Tuning a nanobody against ATP synthase subunit delta

The target is the delta subunit of ATP synthase from Breznakia, or possibly one domain of it. The binding site is a mostly helical surface with adjoining loops, where polar and hydrophobic side chains lie close together.

Target sequence: MASLAAVRYSQALFELGKEEKKLDVFKKDLENIDNVILENQELSQVLKHPQVEKEDRKAILVKIFKDVDPLIINFLKLLVDRNRFQSIHEIKKDYIHLYNEFNGIEIAYVYSAKSLDDEELSSIVKILEKRFDKKIEVKTRIDETLLAGIRIKVHGEVLDNTIENQMNRMKEQVVKKVL

Starting nanobody sequence: QVQLQESGGGLVQAGGSLTLSCAVSGLTFNINTIGWFRQAPGKEREFVAAILPIIDFKYYTDSVKGRFTISRDNAKNTVFLQMNSLKPEDTAVYYCAALLPGEDPDFINEEDYQYWGQGTQVTVSS

This is the structural model for those sequences.
């Protein structure tokens, strides 16, 4: 659950994105920014460091994120000014939640022991979109503790068909060999 | 094995200039933060400057801003500290050190630096 401060920032940014018709641009920019900071310890350190002056922190934001929308850059500078830059990940997560609700998109987490190919993922998306009557965006996770098959978490539900799929395949093989 | 070796110290008159070098071996030079520290006689060692190579960020303590410039030469695995407009209070043993990746390292805090050079003496006469 996002903090009240993070929710206020994400809501303000989301409303601005609606007014400017930049909801998709803002989503892409926030995802890029969050990923770059997560993967770059030096950047994370500098942006949060109390002894680094705010103007220096803002300068590095402009230097690193040249291709990001100017409104997003100004938003990041505001977070620096308010000593709230540590909330950027939480703000991004809440923004994406607002984005998905606005666009009728549901996130499905698909866990499997081994990577799924594009055809398998496409089939899962089609089944889930029909079941939930929403656009489905799939996020895959490798879970080596699964014996076989897949587990799907979506809309607060868990769709676990790994054992059933194994049993059905074995049944089919037995029927074919008897005949 | 990691080694840092400072050079370029010496005696200089106030207002003069020196360039210190820090040769680094045994590290992936272009991803490690290199810091300069100094210790004046009878005082605790203090932070001077650092260069964060991945984001190309340079940071200086207030007393040396505008006078000192840190730089790096990746081909030579060497970090430089150009010291201009030197003052007697800049007299110290200057150390370079390497900051390794870890849980929330602080590039200003000497305790977070794992590898240290032997130091080079800088003496500024009035």
């Amino acid at each position: 659950m996002a903090s009240l401060a993070a929710v206020r920032y994400s809501q303000a940014l989301f409303e601005l994105g609606k007014e400017e018709k930049k909801l998709d641009v803002f989503k892409k920019d926030l995802e890029n920014i969050d990923n770059v900071i997560l993967e770059n310890q030096e950047l994370s350190q500098v942006l949060k460091h109390p002894q680094v002056e705010k103007e220096d922190r803002k300068a590095i934001l402009v230097k690193i994120f040249k291709d990001v929308d100017p409104l997003i850059i100004n938003f990041l500078k505001l977070l620096v000014d308010r000593n709230r830059f540590q909330s950027i990940h939480e703000i991004k997560k809440d923004y994406i939640h607002l984005y998905n609700e606005f666009n009728g998109i549901e996130i499905a987490y698909v866990y499997s022991a081994k990577s799924l190919d594009d055809e398998e993922l496409s089939s899962i998306v089609k089944i889930l979109e029909k079941r939930f009557d929403k656009k489905i965006e799939v996020k895959t996770r490798i879970d080596e503790t699964l014996l076989a098959g897949i587990r799907i978490k979506v809309h607060g539900e868990v769709l676990d068909n790994t054992i059933e799929n194994q049993m059905n395949r074995m049944k089919e093989q037995v029927v074919k060999k008897v005949l | 094995q990691v080694q840092l070796q400072e050079s370029g110290g010496g005696l200089v008159q106030a207002g003069g200039s020196l360039t210190l070098s820090c040769a680094v071996s045994g590290l992936t030079f272009n991803i490690n933060t290199i810091g300069w520290f100094r210790q004046a006689p009878g005082k605790e060692r203090e932070f001077v400057a650092a260069i964060l190579p991945i984001i190309d960020f340079k940071y200086y303590t207030d007393s040396v801003k505008g006078r000192f410039t840190i730089s790096r030469d990746n081909a030579k695995n060497t970090v430089f500290l150009q010291m201009n407009s030197l003052k007697p209070e800049d007299t110290a043993v200057y150390y370079c050190a390497a900051l390794l990746p870890g849980e929330d390292p602080d590039f200003i805090n000497e305790e977070d630096y794992q590898y240290w050079g032997q130091g080079t003496q800088v003496t500024v006469s009035s």

Residues are numbered sequentially along each chain, not by an antibody scheme. All structures and binding changes here are computed predictions, not experimental observations.

The target's helices contribute Q41, E42, L43, Q45, V46, D56, I60, K63 and I64, and its loops add N40, H49, Q51 and V52. Initially, the nanobody's CDR2 covers E42 and the hydrophobic residues, while CDR3 runs along Q41, Q45, H49 and Q51. Each variant is compared with the parent sequence, meaning the best design so far. Mutations always refer to the nanobody.

We begin with I55->F and P101->N. I55, in CDR2, packs against the target's E42, L43, I60 and I64 and makes backbone hydrogen bonds to E42 and K63, while P101, in CDR3, only grazes Q41. The pair is predicted to be strongly damaging. No reliable pose emerges, so there are no new contacts to inspect. A phenyl ring may fit the hydrophobic patch poorly, though losing the proline could also loosen CDR3.

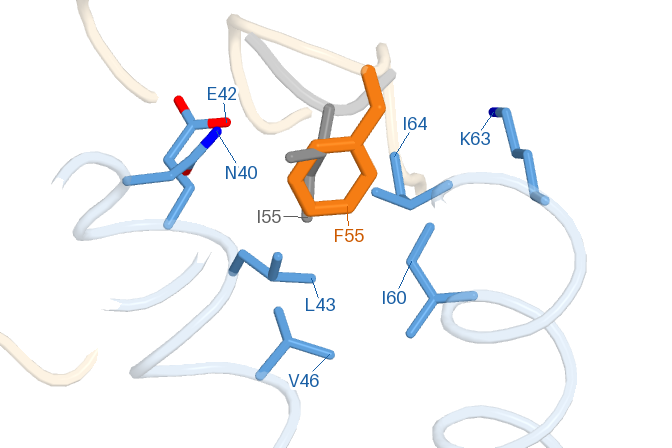
I55->F overlaid on the parent pose near target E42, L43, I60 and I64, with the old side chain gray, the new one orange and target residues blue. In every panel, a dashed line is a polar contact in that particular model; the discussion ignores those that don't recur across predictions.

The next variant combines D104->S and F107->I in CDR3. D104 brushes the target's Q41, and F107 lies against Q45 and H49, with a backbone hydrogen bond to Q45. These mutations are predicted to destabilize the complex severely, leaving its geometry uncertain. Isoleucine is hydrophobic but lacks a flat aromatic face, which may matter here, although D104->S could share the blame.

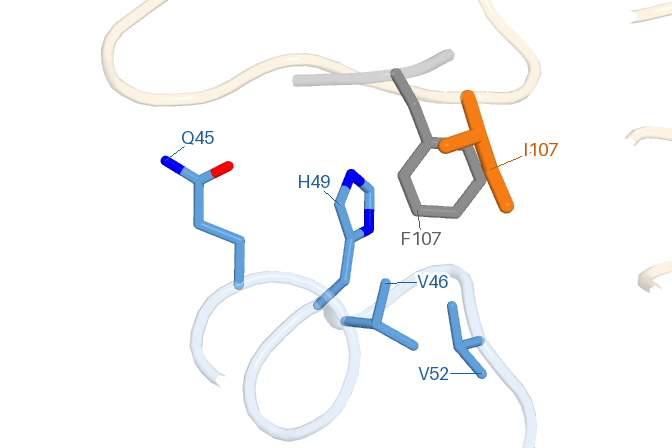
F107->I beside target Q45, V46, H49 and V52.

I54->S changes a CDR2 residue that packs on the target's E42 and bonds to it through the backbone. This mutation is predicted to be advantageous. Serine keeps the backbone bond and adds hydrogen bonds to N40 and E42, so a small hydroxyl probably suits this polar spot better than a hydrocarbon. Nearby, the nanobody's T33 gains a backbone bond to E42 as I55 loses its own, and F57 reaches the target's I60. Framework residue D62 also no longer sits close to the like charge of the target's E53. This variant becomes the parent sequence.

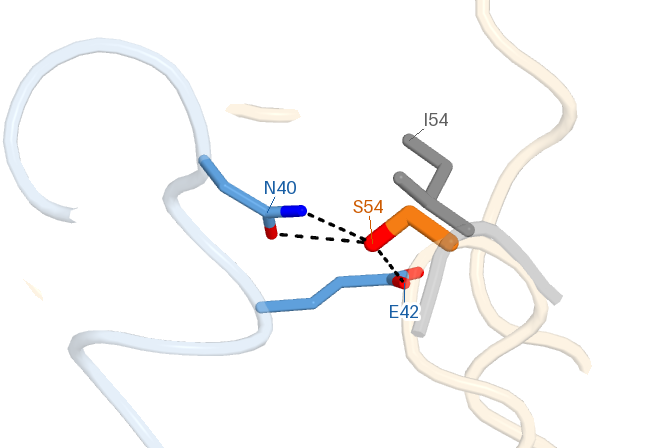
I54->S beside target N40 and E42.

E103->R and P105->A both fall in CDR3. E103 has only marginal contact with the target's Q41, whereas P105 packs on Q41 and forms a backbone hydrogen bond to Q45. The pair is predicted to be tolerated, with no clear gain. Arginine remains peripheral, and alanine gives up the packing but keeps the backbone bond, suggesting that neither original side chain is essential. The parent sequence stays.

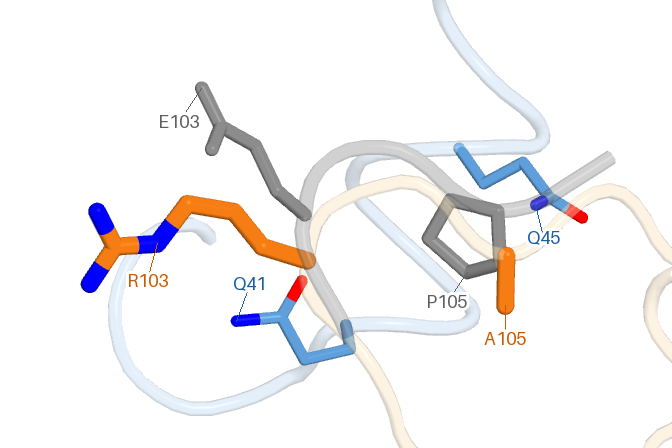
P105->A and E103->R near target Q41 and Q45.

Another variant carries T33->F, D106->L and I108->R. T33, in CDR1, hydrogen bonds to the target's E42. In CDR3, D106 hydrogen bonds to H49, and I108 rests on H49 and Q51. The combination is predicted to be highly damaging and yields no dependable pose. It removes polar groups that had partners and puts a charge at a packing position, so any of the mutations could be responsible.

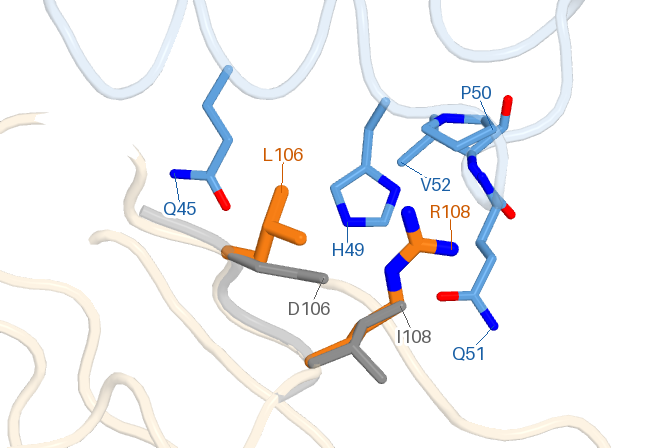
I108->R and D106->L overlaid on the parent pose near target Q45, H49, Q51 and V52.

T33->S and S54->K alter residues that both hydrogen bond to the target's E42, with S54 also bonding to N40. Together they are predicted to destabilize the complex. S33 has no steady contact, and K54 merely packs on E42, without the salt bridge its charge might suggest. The nanobody's N32 gains a hydrogen bond to Q41, but I55 loses its packing on V46. The lost hydrogen bonds around E42 are the likely cost.

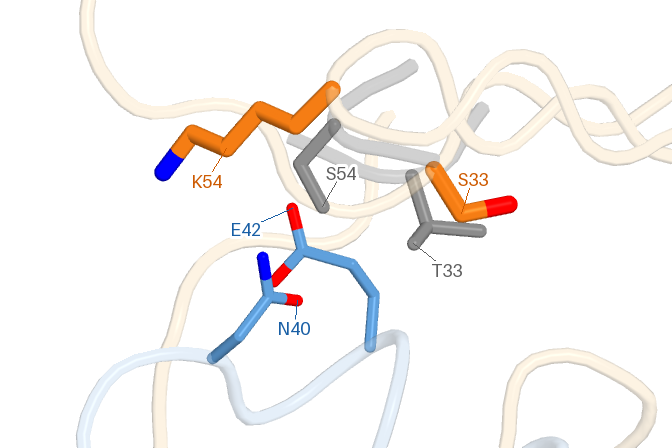
S54->K and T33->S beside target N40 and E42.

Next come D56->A and F107->L. The nanobody's D56, in CDR2, has a backbone hydrogen bond to the target's K63, and F107 now covers V52 as well as Q45 and H49. The variant is predicted to be very damaging, with no trustworthy binding mode. Leucine may not reproduce the ring's broad contact, and alanine removes a negative charge near K63, but the two effects cannot be separated.

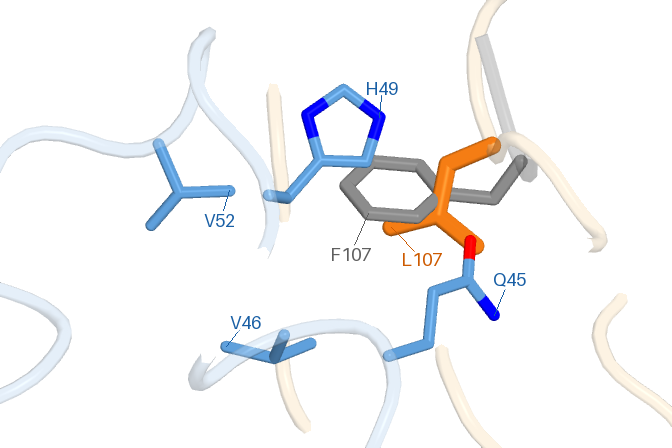
F107->L overlaid on the parent pose near target Q45, V46, H49 and V52.

D106->G removes the CDR3 side chain that hydrogen bonds to the target's H49. On its own, it is predicted to destabilize the complex greatly, and no convincing pose remains. Here the effect belongs to one position. Glycine offers the histidine no side-chain partner and makes the backbone more flexible, both plausible reasons for the loss.

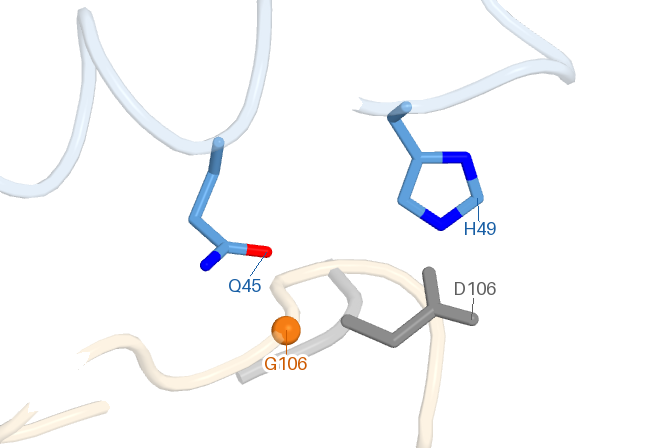
D106->G near target Q45 and H49.

I108->Q replaces the CDR3 residue that packs against the target's H49 and Q51. This mutation is predicted to be severely damaging, and the nanobody cannot be placed with confidence. Polar residues such as histidine and glutamine still present surfaces to pack against, and a branched hydrocarbon apparently serves these better than a flexible amide.

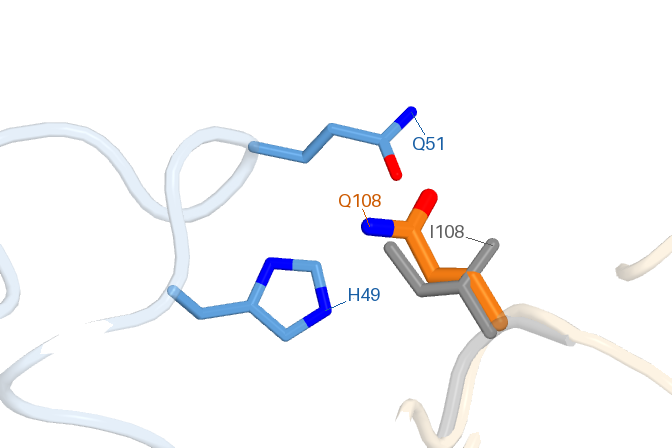
I108->Q overlaid on the parent pose beside target H49 and Q51.

S54->T is paired with L99->E. S54 hydrogen bonds to the target's N40 and E42, while L99, in CDR3, scarcely reaches Q45. The pair is predicted to destabilize the complex sharply, giving no reliable structure. Threonine keeps the hydroxyl and the larger isoleucine once fitted here, so bulk alone is a poor explanation. The new charge at position 99 may disturb CDR3, but the contacts do not settle this.

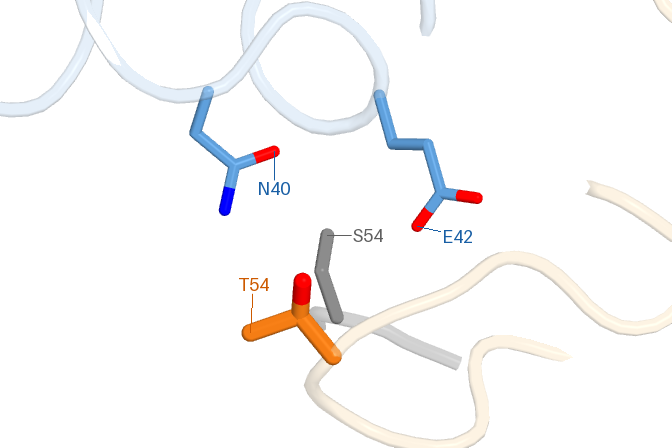
S54->T overlaid on the parent pose beside target N40 and E42.

T33->K and L52->K both change neighbors of the target's E42. T33 hydrogen bonds to it, and L52, in CDR2, packs against it. The result is predicted to be strongly damaging, with the pose unresolved. Opposite charges do not guarantee a good fit: long lysines may be unable to replace the close contacts of the shorter residues.

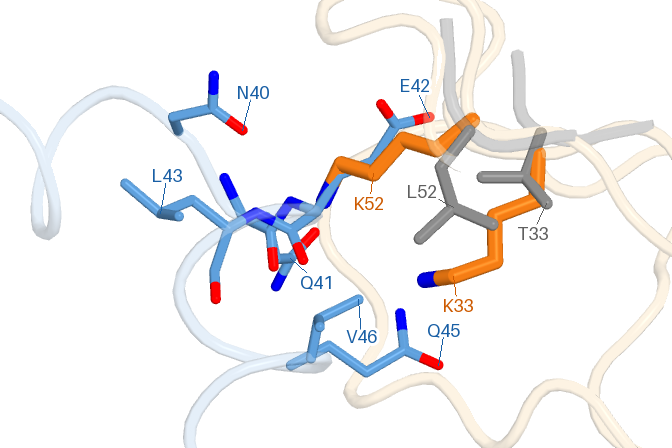
L52->K and T33->K overlaid on the parent pose around target N40, Q41, E42 and Q45.

I55->V and D56->Y are adjacent in CDR2. I55 now packs on the target's L43, V46 and I64, and both residues make backbone hydrogen bonds to K63. This variant is predicted to destabilize the complex badly and gives no credible pose. Valine may underfill the hydrophobic patch, or tyrosine may displace the backbone from K63.

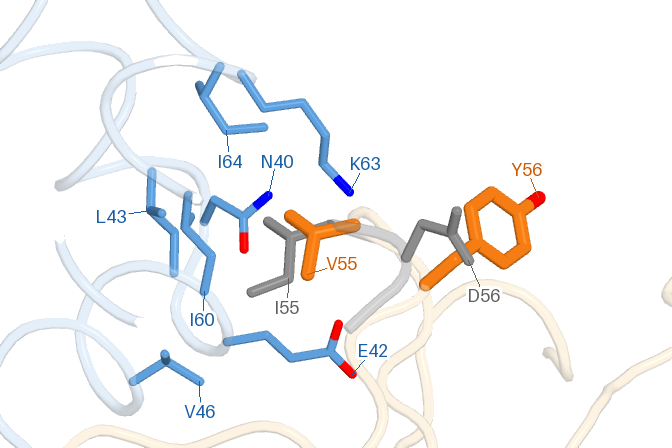
I55->V and D56->Y overlaid on the parent pose near target L43, V46, K63 and I64.

F57->Y in CDR2 comes with G102->R and P105->T in CDR3. F57 packs on the target's V46, V52 and I60. G102 makes a backbone hydrogen bond to Q41, while P105 packs on Q41 and bonds to Q45. The set is predicted to stabilize the complex. Y57 keeps the ring's contacts and also packs against and hydrogen bonds to the target's D56. R102 only skims Q41, and T105 retains the backbone bond to Q45. Elsewhere in the nanobody, P101 gains packing on E42, E103 gains a backbone bond to Q41, and T33 loses its backbone bond to E42. Tyrosine is an appealing explanation, since its hydroxyl finds a partner at the edge of a hydrophobic patch, but it is not tested alone. All three mutations enter the parent sequence.

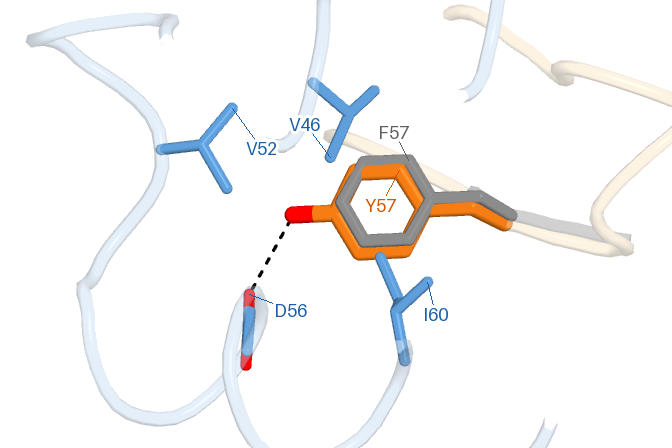
F57->Y among target V46, V52, D56 and I60.

P53->S and E110->Q lie on the fringe. P53, in CDR2, just brushes the target's E42, and E110, in CDR3, has no steady contact. The pair is predicted to be advantageous. Neither new residue adds a contact, but the nanobody's T33 and F107 regain backbone bonds to E42 and Q45 respectively, while E103 loses its bond to Q41. Direct contacts do not explain the gain, which may reflect a shift in loop shape. Both mutations are carried forward.

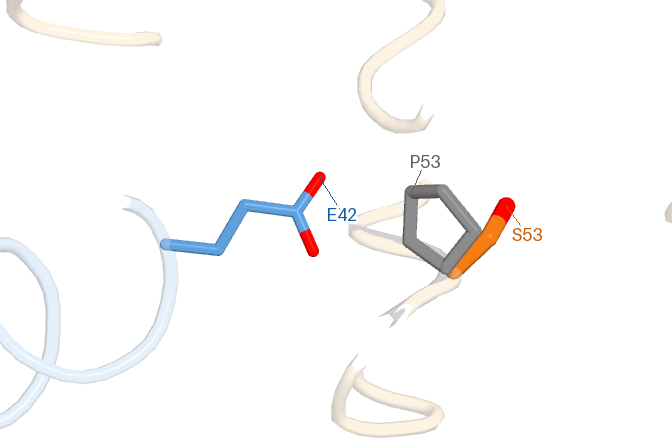
P53->S near target E42.

E103->P changes a CDR3 residue that again only grazes the target's Q41. It is predicted to be tolerated, with little net change. Proline packs on Q41, but the nanobody's I55 loses contact with I64, so the effects may cancel. The parent sequence is kept.

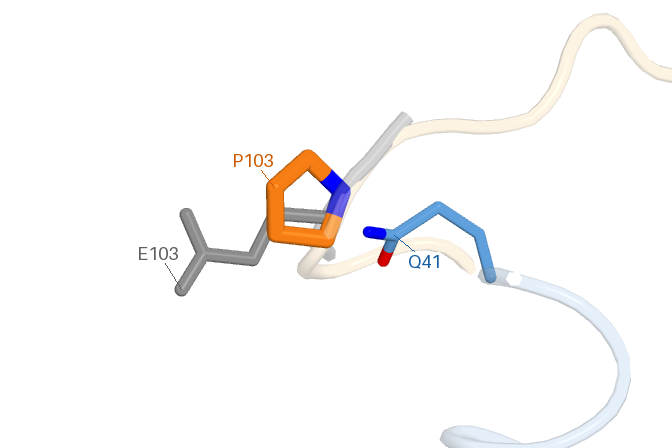
E103->P beside target Q41.

L52->V is combined with F107->L. L52 packs on the target's E42, and F107 spans Q45, H49 and V52, with its backbone bonded to Q45. The variant is predicted to be very damaging, and no firm pose is found. Both mutations shrink a packing side chain, so lost surface contact is a reasonable guess.

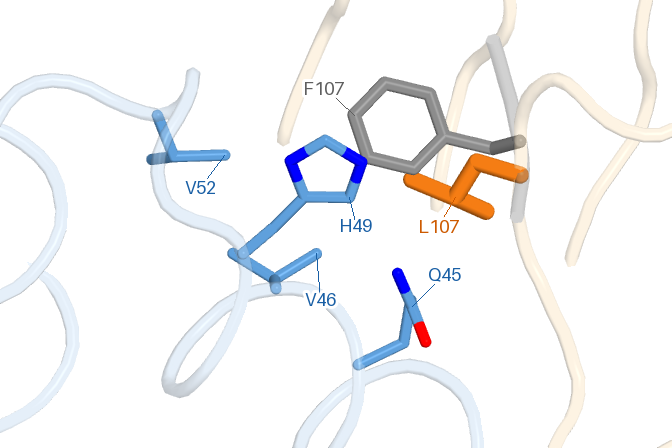
F107->L beside target Q45, V46, H49 and V52.

Another variant brings together T33->K, I55->W and F107->L. T33 hydrogen bonds to the target's E42, I55 packs on E42, L43, V46 and I64, and F107 covers Q45, H49 and V52. These mutations are predicted to destabilize the complex drastically, leaving no dependable pose. Tryptophan may be too large for the patch, but the other two mutations also appear in earlier unfavorable variants, so the cause is unclear.

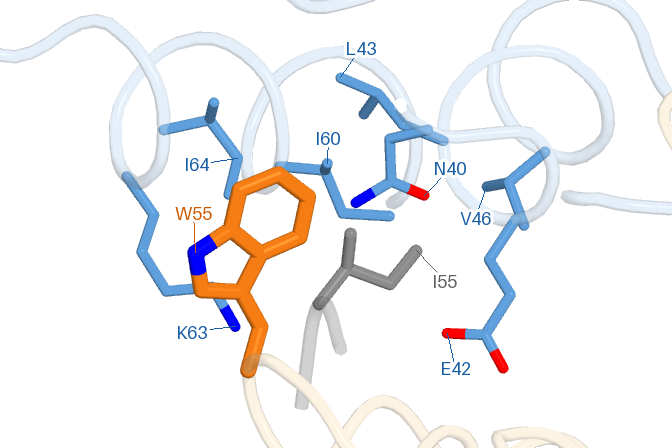
I55->W overlaid on the parent pose near target E42, L43, V46 and I64.

The best design overall carries P53->S, I54->S, F57->Y, G102->R, P105->T and E110->Q. It is predicted to be much more favorable than the starting nanobody, although its modelled interface is only moderately certain.

Final nanobody sequence: QVQLQESGGGLVQAGGSLTLSCAVSGLTFNINTIGWFRQAPGKEREFVAAILSSIDYKYYTDSVKGRFTISRDNAKNTVFLQMNSLKPEDTAVYYCAALLPREDTDFINQEDYQYWGQGTQVTVSS

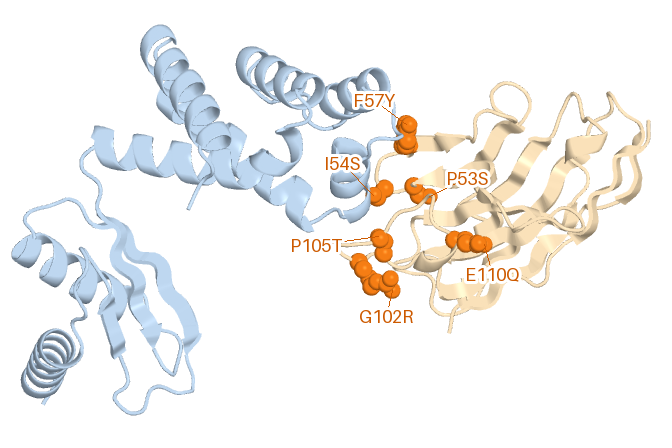
The final complex, with the target pale blue, the nanobody pale orange and side chains that differ from the start as orange spheres.

Around the target's N40 and E42, the predictions favor short hydrogen-bonding residues, with serine at nanobody position 54 and threonine at 33, supported by packing from L52. Along the hydrophobic patch they favor isoleucine at 55, against L43, V46 and I64, and tyrosine at 57, against V46, V52 and I60 with its hydroxyl reaching the target's D56. The nanobody's own D56 is best kept beside K63, and its Y59 holds Q51 and V52. Around the target's H49, they favor aspartate at 106, an aromatic ring at 107 and a branched hydrophobic residue at 108.

The predictions argue against adding lysines around E42, resizing I55 or replacing F107 with an aliphatic residue, though these changes are only seen in combination. The clearest warnings, each from a single mutation, are against removing the D106 side chain and making I108 polar. Nanobody positions 102, 103 and 105, near the target's Q41, appear to leave the most room for variation.